# Side-chain changes in a minibinder against an MSP domain-containing protein

The target was an MSP domain-containing protein from Spirurina.

Target sequence: MKKRKMLTVQPRAVQIHASGGTNVHKLVNTSMARLAFKIKSTNNNEYRFKPIYGFIEPQSIHPIVIRKLPGEIREDTFIIQYAEVTADCTDPKAPFKIDALQGEIIVYAHSV

Starting minibinder sequence: DNNFFDEGYEPSSKEFVEYIVSLYKKVRDRVENQGMSPGDALLEVVKETGELEDFKKWFKDEDEIKDFGKDFYKFMKEVKKAVDKLENQ

Predicted complex (target, then binder):
């Protein structure tokens, strides 16, 4: 159940050549809560993310890097899941092991 | 360790953010104080820090590193604007 949006990604859409390339995007935490995040993809064979898990402090920005490996022209989606965590949380994977999601962001990728 | 672009390495958020900021500062210095293009600047930084072989694990060749350098520099300038906007809320 989503209550409110606490995290955004910018740019929201991903456009990378089908022959490959690397883009950088920012995750923006506009809330006063500390967040953990996880990045998932419908096409793990052709996309790579760095980092896959992480923390974003209140009112802060976190870069993420997205790589497209060579492949056919197609459309894919990424899902960025996030959850509130306490200041003393040390494992960004913990909320996702117990399905304690606060929300999700769907990102559309278009290879060209 | 400077293997942040190795596909097998998963940095913590703190490690990644600190690395990205440090990389940006080095690129910015060459662009703004030496008049280099952002692509050439990133490639020079990567060579000078001894990271070129690590970058080749992620990037196909030097031209791809230069292309990323253009986007990276533009991106990090926009990050500064976004941080300023958040602090004014």
């Amino acid at each position: 159940m989503k209550k409110r949006k606490m995290l955004t990604v910018q740019p929201r859409a991903v456009q990378i050549h089908a022959s490959g390339g690397t883009n950088v995007h920012k995750l923006v935490n506009t809330s006063m809560a500390r967040l953990a995040f996880k990045i998932k993809s419908t096409n793990n064979n052709e996309y790579r993310f760095k980092p896959i898990y992480g923390f974003i402090e209140p009112q802060s920005i976190h870069p993420i890097v997205i790589r497209k490996l060579p492949g056919e022209i197609r459309e894919d989606t990424f899902i960025i899941q996030y959850a509130e965590v306490t200041a003393d949380c040390t494992d960004p994977k913990a909320p996702f092991k117990i399905d304690a999601l606060q929300g999700e962001i769907i990102v559309y990728a278009h290879s060209v | 360790d400077n293997n942040f672009f190795d596909e097998g390495y998963e940095p913590s958020s703190k490690e990644f953010v600190e690395y990205i900021v440090s990389l940006y500062k080095k690129v910015r210095d060459r662009v703004e104080n030496q008049g280099m293009s952002p692509g050439d600047a990133l490639l020079e930084v990567v060579k000078e820090t001894g990271e070129l072989e690590d970058f080749k694990k992620w990037f196909k060749d030097e031209d791809e590193i230069k292309d990323f350098g253009k986007d990276f520099y533009k991106f990090m300038k926009e990050v500064k604007k976004a941080v300023d906007k958040l602090e004014n809320q």

All structures and binding outcomes here were predicted by a computational model, and none was measured.

## Helix 4 and the target's strands

Trial 1 put proline in place of the binder's Leu86 and came out level with the starting design in the prediction. Leucine, near the end of helix 4, had only grazed target Gln59, and proline made no lasting contact. Proline usually disrupts helices, but so close to the terminus there was probably little to disturb. The starting design remained the reference, the best design so far and the basis for the next trial.

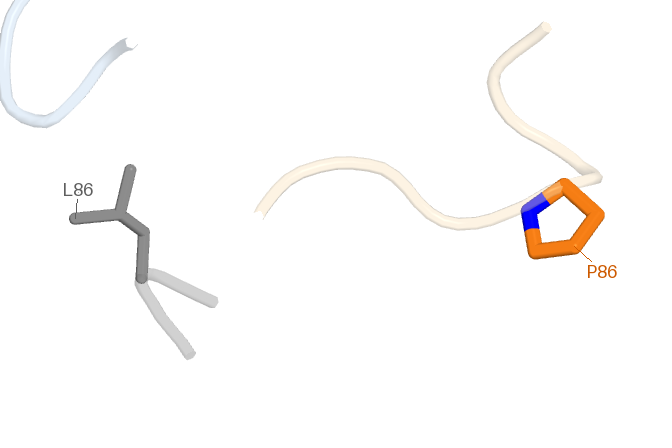
Proline in place of Leu86, with the old binder overlaid on the new pose; old side chains are gray, new ones orange and target residues blue, though none is near enough to appear here. These views use one predicted model apiece and draw its polar contacts as dashes; only those that persist from model to model count as bonds in the text.

Trial 2 combined glutamine in place of Asp71 with isoleucine in place of Phe75, and it came out ahead. Aspartate had scarcely reached the target, whereas the longer glutamine hydrogen-bonded to the backbone of target Thr22 and Val24 and rested against Asn23. Phenylalanine had spread over target Val24, His25, Lys26 and Pro63; isoleucine kept only Val24. Elsewhere, binder Met76 now met target Pro63, and binder Glu64 bonded to target Thr22. The amide may have suited the strand's exposed backbone, but neither change was tested alone. Both entered the reference.

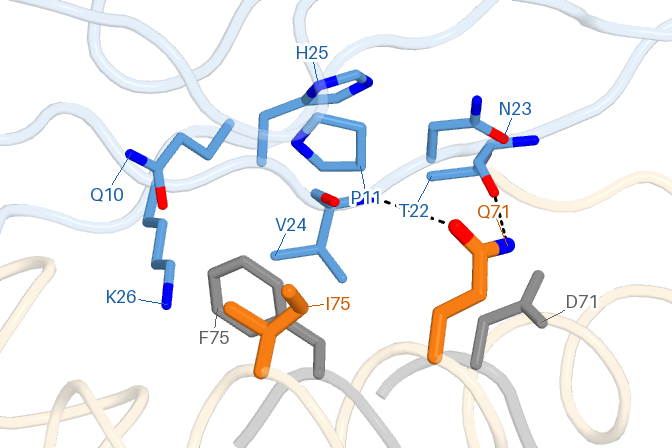
Glutamine in place of Asp71 and isoleucine in place of Phe75, beside target Thr22 through Lys26.

With glutamine in place of Phe5 and valine in place of Ile75, trial 3 came out behind the reference. Valine still touched target Val24, but glutamine gave up the ring's contact with target Val65. In the same binder loop, Asp6 lost its backbone hydrogen bond to target Lys50, and Glu7 its salt bridges to target Arg48 and Arg67. A loosened loop was a plausible cause, although the smaller valine may have contributed.

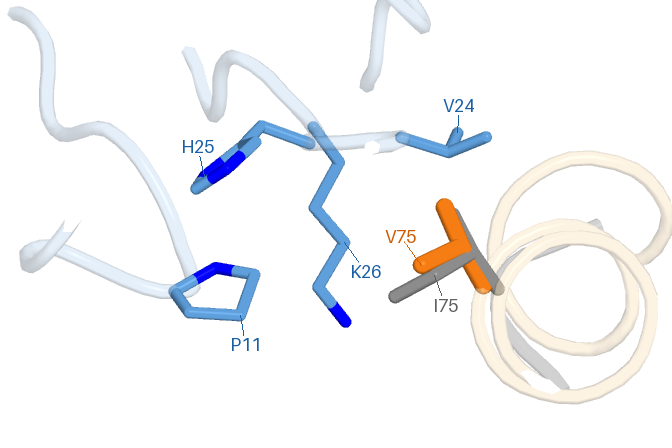
Valine in place of Ile75, near target Pro11, Val24, His25 and Lys26.

Trial 4 used tyrosine in place of Trp58 and leucine in place of Val79. It fell far behind in the prediction. Tryptophan, on helix 3, had lain against target Arg48, Lys50, Val65 and Arg67 and hydrogen-bonded to Thr22, while valine had touched target Pro63. The variant could not be placed reliably, so its contacts were unknown. Tyrosine may have covered those long side chains less well than the broad indole, but its effect could not be separated from leucine's.

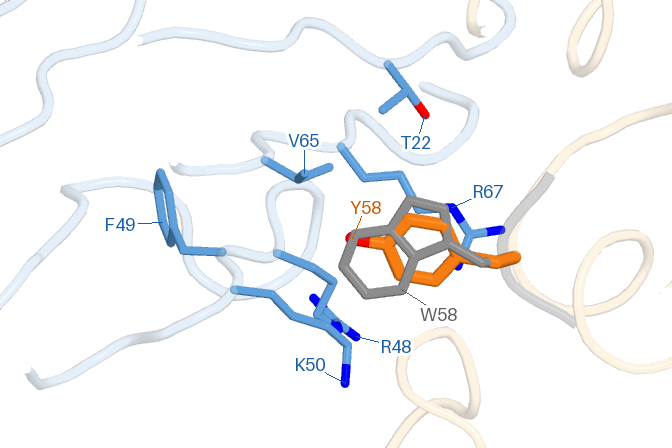
Tyrosine in place of Trp58, among target Thr22, Arg48, Lys50, Val65 and Arg67.

Tyrosine in place of Ile75, the only change in trial 5, came out far behind. Isoleucine had sat against target Val24, and with tyrosine the model found no dependable binding arrangement. The loss belonged to this one change, suggesting that a compact aliphatic group suited the site better than a large ring with a polar tip.

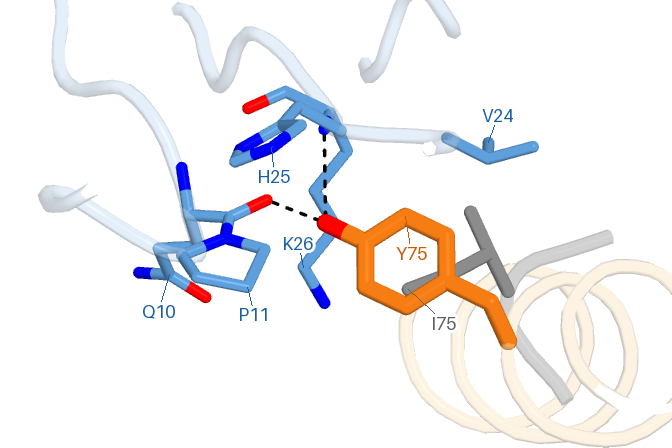
Tyrosine in place of Ile75, with target Gln10, Pro11, Val24, His25 and Lys26.

## Around the edges of the interface

Trial 6 placed glutamate at Ser13 and aspartate at Glu64, and the pair came out behind. Serine, on helix 1, had hydrogen-bonded to the backbone of target Phe55; glutamate bonded to target His62 instead. The shorter Asp64 lost the bond to target Thr22, and binder Glu7 lost its salt bridge to target Arg67. Either change could have been responsible, since polar contacts depend on reach as well as chemistry.

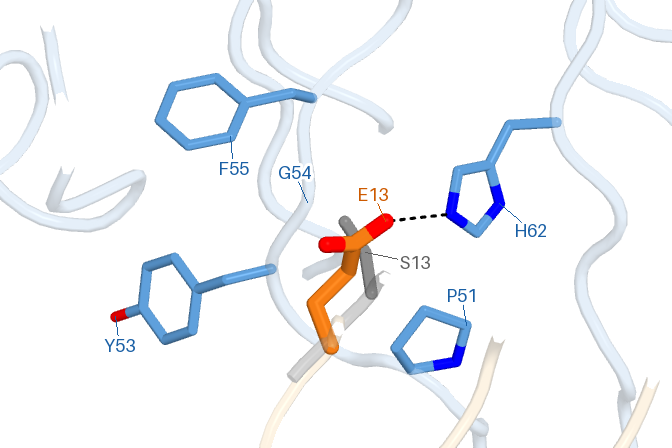
Glutamate in place of Ser13, near target Gly54, Phe55 and His62.

In trial 7, threonine in place of Lys60 left the prediction essentially unchanged and was not kept. This binder loop residue had skimmed target Ser19 as lysine and skimmed target Arg67 as threonine. Apparently neither side chain contributed much.

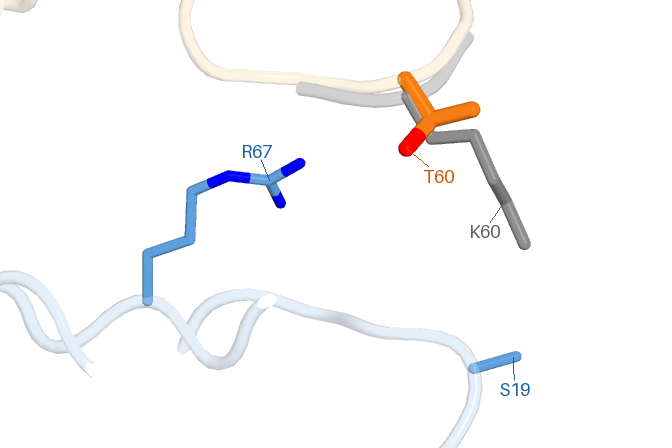
Threonine in place of Lys60, with target Ser19 and Arg67.

Proline in place of Phe4 and valine in place of Ala82 put trial 8 behind the reference. Position 4 retained its backbone hydrogen bond to target Lys50. Alanine had fitted against target Ile61, yet the larger valine hardly met it, and binder Val79 parted from target Pro63. A β-branched residue, less suited to a helix than alanine, may have shifted this stretch, though this trial alone could not assign the loss.

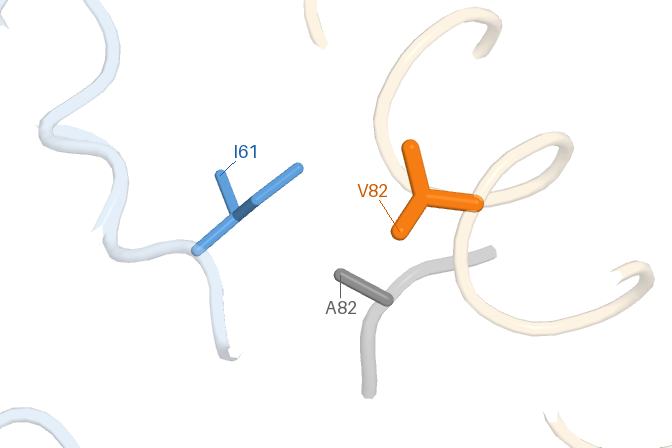
Valine in place of Ala82 beside target Ile61, with the old binder overlaid on the new pose.

Trial 9, with glycine in place of Tyr9 and lysine in place of Leu86, came out behind. Glycine preserved the backbone hydrogen bond to target Lys50. Leucine had rested on target Glu57 in the reference, while lysine bonded to the backbone of target Gln59. Binder Glu7 lost its salt bridge to target Arg48, perhaps because glycine made the loop more flexible, although the two changes were not separated.

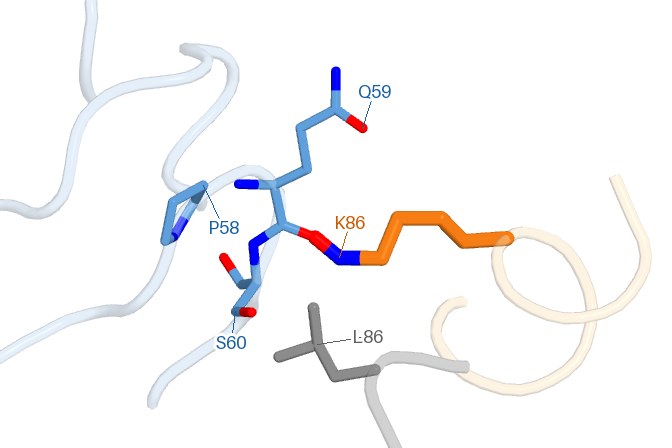
Lysine in place of Leu86 near target Pro58, Gln59 and Ser60, with the old binder overlaid on the new pose.

## The N-terminal loop and the helical face

Trial 10 introduced tryptophan in place of Glu7 and finished behind in the prediction. Glutamate had formed salt bridges with target Arg48 and Arg67, whereas tryptophan found no stable partner. Binder Trp58 also lost touch with target Val65. This basic patch appeared to favor a complementary charge over extra aromatic surface at position 7.

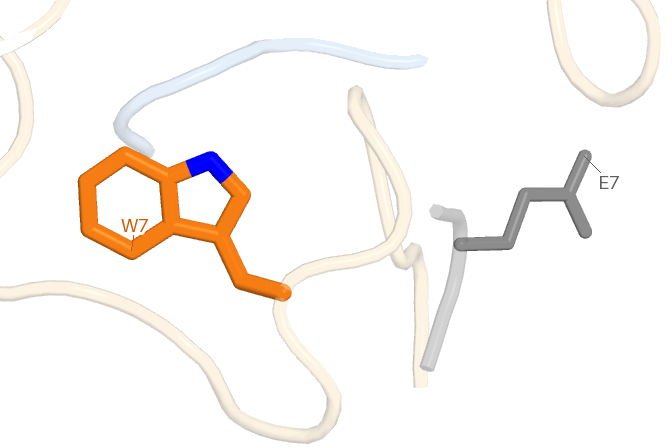
Tryptophan in place of Glu7, with the old binder overlaid on the new pose and no target residue close enough to show.

Trial 11 tested proline in place of Phe4 by itself. It came out ahead and became the reference. The backbone hydrogen bond to target Lys50 persisted, and binder Glu10 gained packing against target Ile52 and a bond to its backbone, although binder Glu7 lost its bridge to target Arg67. Proline restricts backbone motion and may have steadied the loop. Because trial 8 differed from this variant only by Val82, the comparison traced that earlier loss to valine.

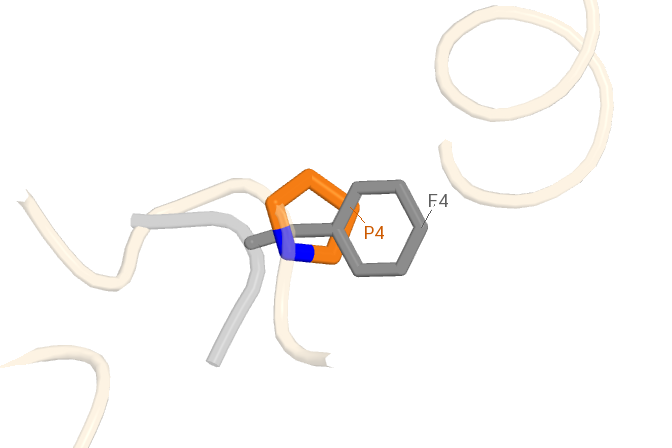
Proline in place of Phe4, with no target residue close enough to show.

Tryptophan in place of Phe72 left trial 12 behind the new reference. Both rings merely brushed target Val24, so the direct contacts did not explain the result. Binder Met76 lost target Pro63, and binder Glu10 lost its bond to target Ile52, which suggested an indirect effect of the larger ring.

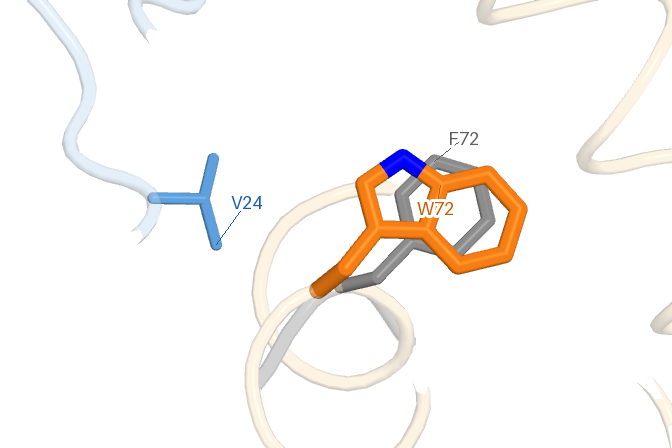
Tryptophan in place of Phe72, beside target Val24.

Trial 13 paired tyrosine in place of Glu7 with valine in place of Phe68, and the prediction put it far behind. Glutamate had bridged to target Arg48, and phenylalanine had covered target Thr22, Val24 and Val65. No trustworthy complex emerged for the variant. Removing a charge pair and a broad nonpolar contact together was probably costly, but the share of each remained unknown.

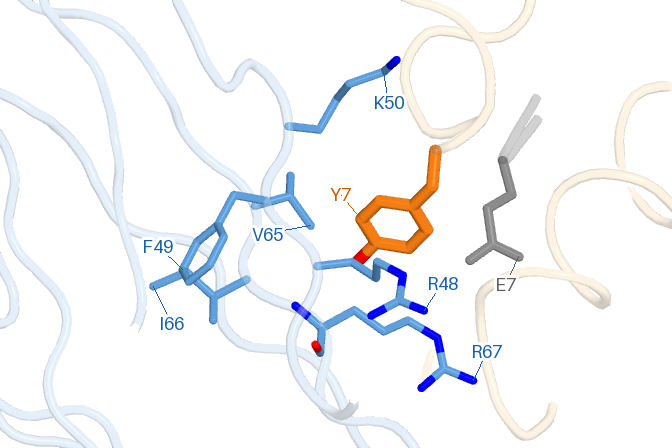
Tyrosine in place of Glu7, near target Arg48, Lys50, Val65 and Arg67.

For trial 14, arginine in place of Lys60 accompanied phenylalanine in place of Ile75. The variant came out far behind. Lysine had only grazed target Ser19 and isoleucine had met target Val24, but the new placement was too uncertain to interpret. Trial 5 made the ring the likelier cause. However, the starting design had accommodated Phe75, so any penalty might depend on its surroundings, and arginine could not be excluded.

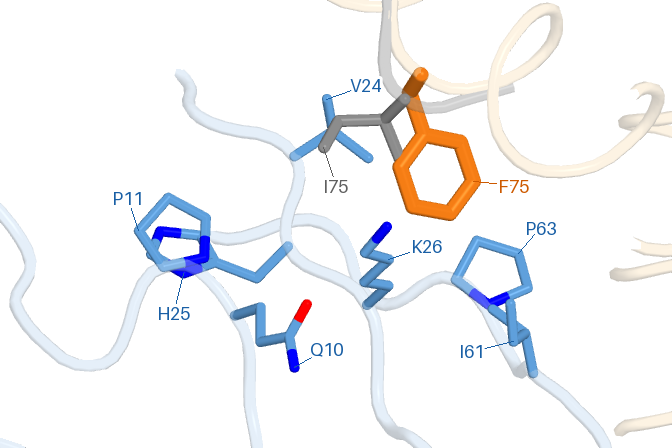
Phenylalanine in place of Ile75, with target Val24, His25, Lys26, Ile61 and Pro63.

Serine in place of Phe16 and valine in place of Ile20 sent trial 15 far behind. From helix 1, phenylalanine had spanned target Lys50, Pro51, Pro63 and Val65, while isoleucine had only just reached Pro63. The model could not settle on a position for the variant. Leaving a largely nonpolar patch to a small polar side chain seemed the more serious change, though it was not isolated.

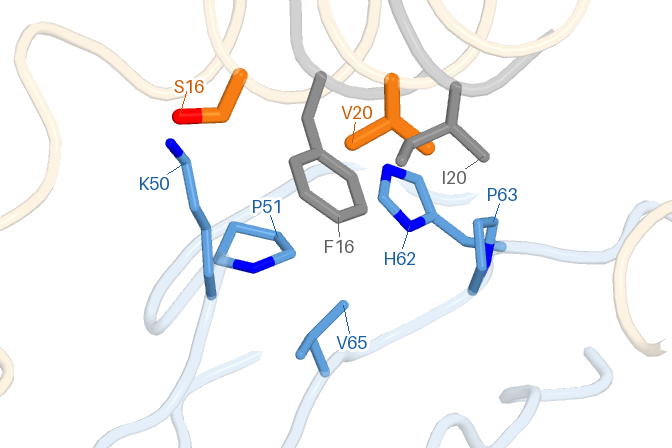
Serine in place of Phe16 and valine in place of Ile20, facing target Lys50, Pro51, His62, Pro63 and Val65.

## Helix 3 and the adjoining loop

Trial 16 had asparagine in place of Ser13 and leucine in place of Trp58, and it came out far behind. Asparagine bonded to target His62 but lacked serine's bond to the target Phe55 backbone. Tryptophan had engaged target Thr22, Arg48, Phe49, Lys50, Val65 and Arg67, of which leucine retained only Arg67. Lost coverage was a likely explanation, consistent with trial 4, while the exchange of hydrogen bonds echoed trial 6.

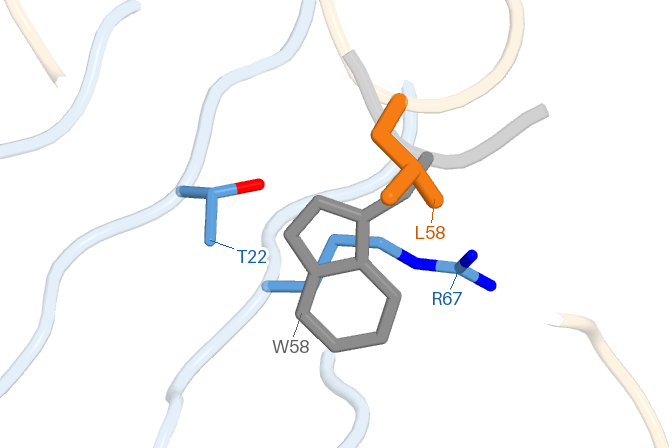
Leucine in place of Trp58 near target Thr22 and Arg67, with the old binder overlaid on the new pose.

Trial 17 had asparagine in place of Phe59 and lysine in place of Asp67. It came out far ahead in the prediction, and both changes were carried forward. Phenylalanine had simply leaned on target Thr22; asparagine hydrogen-bonded to that residue's backbone and side chain and lay against target Gly21. Binder Phe5 gained packing and a backbone hydrogen bond with target Arg67, while binder Trp58 gave up its bond to target Thr22. A small amide plausibly matched this polar site better than a ring. Neither residue at position 67 held a target contact, but an indirect benefit from reversing its charge remained possible.

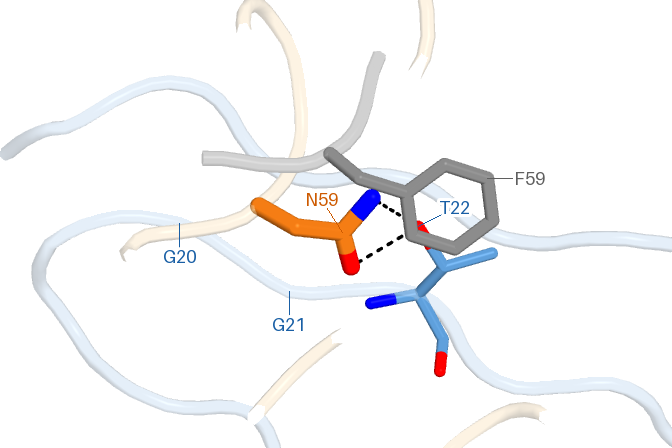
Asparagine in place of Phe59 beside target Gly20, Gly21 and Thr22, with the old binder overlaid on the new pose.

## The surface around target Val65

With asparagine in place of Phe5 and tyrosine in place of Ile75, trial 18 landed far behind the reference. Phenylalanine had lain over target Val65 and Arg67, whereas asparagine only brushed target Asn44. Binder Pro4 and Asp6 both lost their backbone bonds to target Lys50. Tyrosine did find room this time, against target Pro11 and Val24. The loop's lost contacts resembled trial 3, but tyrosine had been unfavorable alone, so both changes may have mattered.

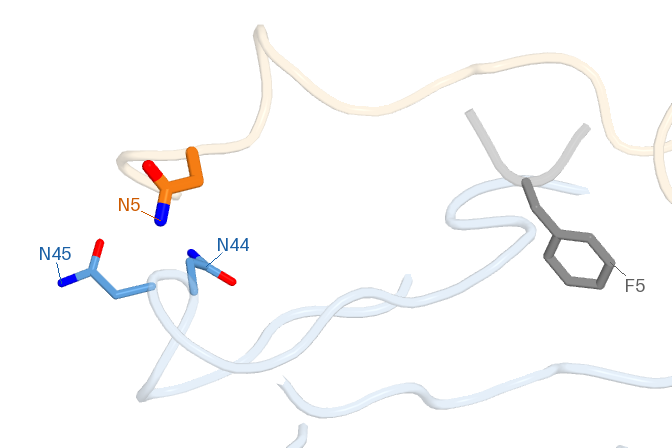
Asparagine in place of Phe5 near target Asn44 and Asn45, with the old binder overlaid on the new pose.

Trial 19 put tyrosine in place of Phe5 and histidine in place of Phe16, and it came out far behind. Tyrosine still covered target Val65 and Arg67 but lacked the backbone bond to Arg67. Histidine kept phenylalanine's packing partners and added bonds to the backbone of target Lys50 and Pro63. Binder Asp6 lost its bond to target Lys50, and binder Glu10 its packing on target Ile52. These modest shifts did not fully explain so large a drop; burying more polar rings may have cost more than the new bonds returned.

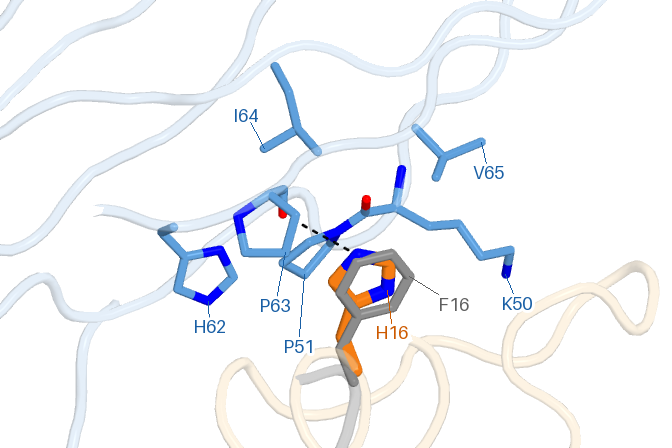
Histidine in place of Phe16, among target Lys50, Pro51, Pro63 and Val65.

## The interface as a whole

The best design overall was that of trial 17, carrying Pro4, Asn59, Lys67, Gln71 and Ile75. It came out far ahead of the starting design in the prediction, with a confidently modelled interface.

Final minibinder sequence: DNNPFDEGYEPSSKEFVEYIVSLYKKVRDRVENQGMSPGDALLEVVKETGELEDFKKWNKDEDEIKKFGKQFYKIMKEVKKAVDKLENQ

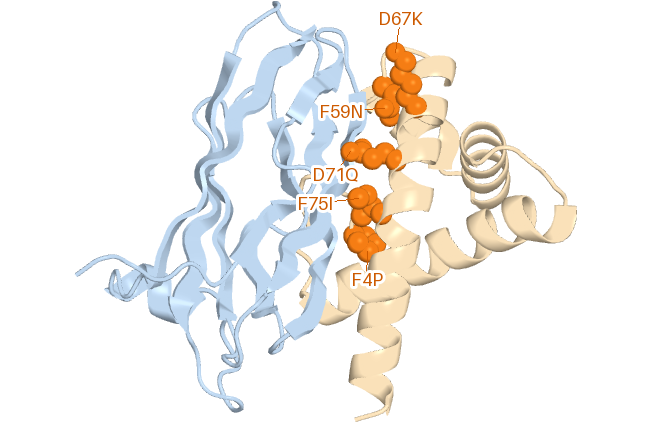
The whole final complex, with the target pale blue, the binder pale orange and the side chains that differ from the start as orange spheres.

The predictions favored a binder that covered the target's strands with aromatic side chains: Phe5 on target Val65 and Arg67, Phe16 around target Pro51 and Pro63, Trp58 along target Arg48 and Arg67, and Phe68 over target Thr22 to Val24. Every variant that made these smaller or more polar fell behind, though always with a second change present.

Around those rings, the predictions favored well-placed polar groups: acidic Glu7 opposite target Arg48, small Ser13 at the target Phe55 backbone, and the amides Asn59 and Gln71 along the target strand bearing Thr22 and Val24. Of these, only position 7 was tested alone. Proline was preferred to phenylalanine at position 4, in the loop whose backbone held target Lys50.

On helix 4, the predictions favored compact isoleucine at 75 and alanine at 82, and disfavored the added bulk of tyrosine at 75, valine at 82 or tryptophan at 72. Peripheral positions 60 and 86 each tolerated a change without gain. For predicted binding, the changes to avoid were those that enlarged these helix 4 residues, uncovered the target's nonpolar patches or detached the N-terminal loop from target Arg48 and Lys50.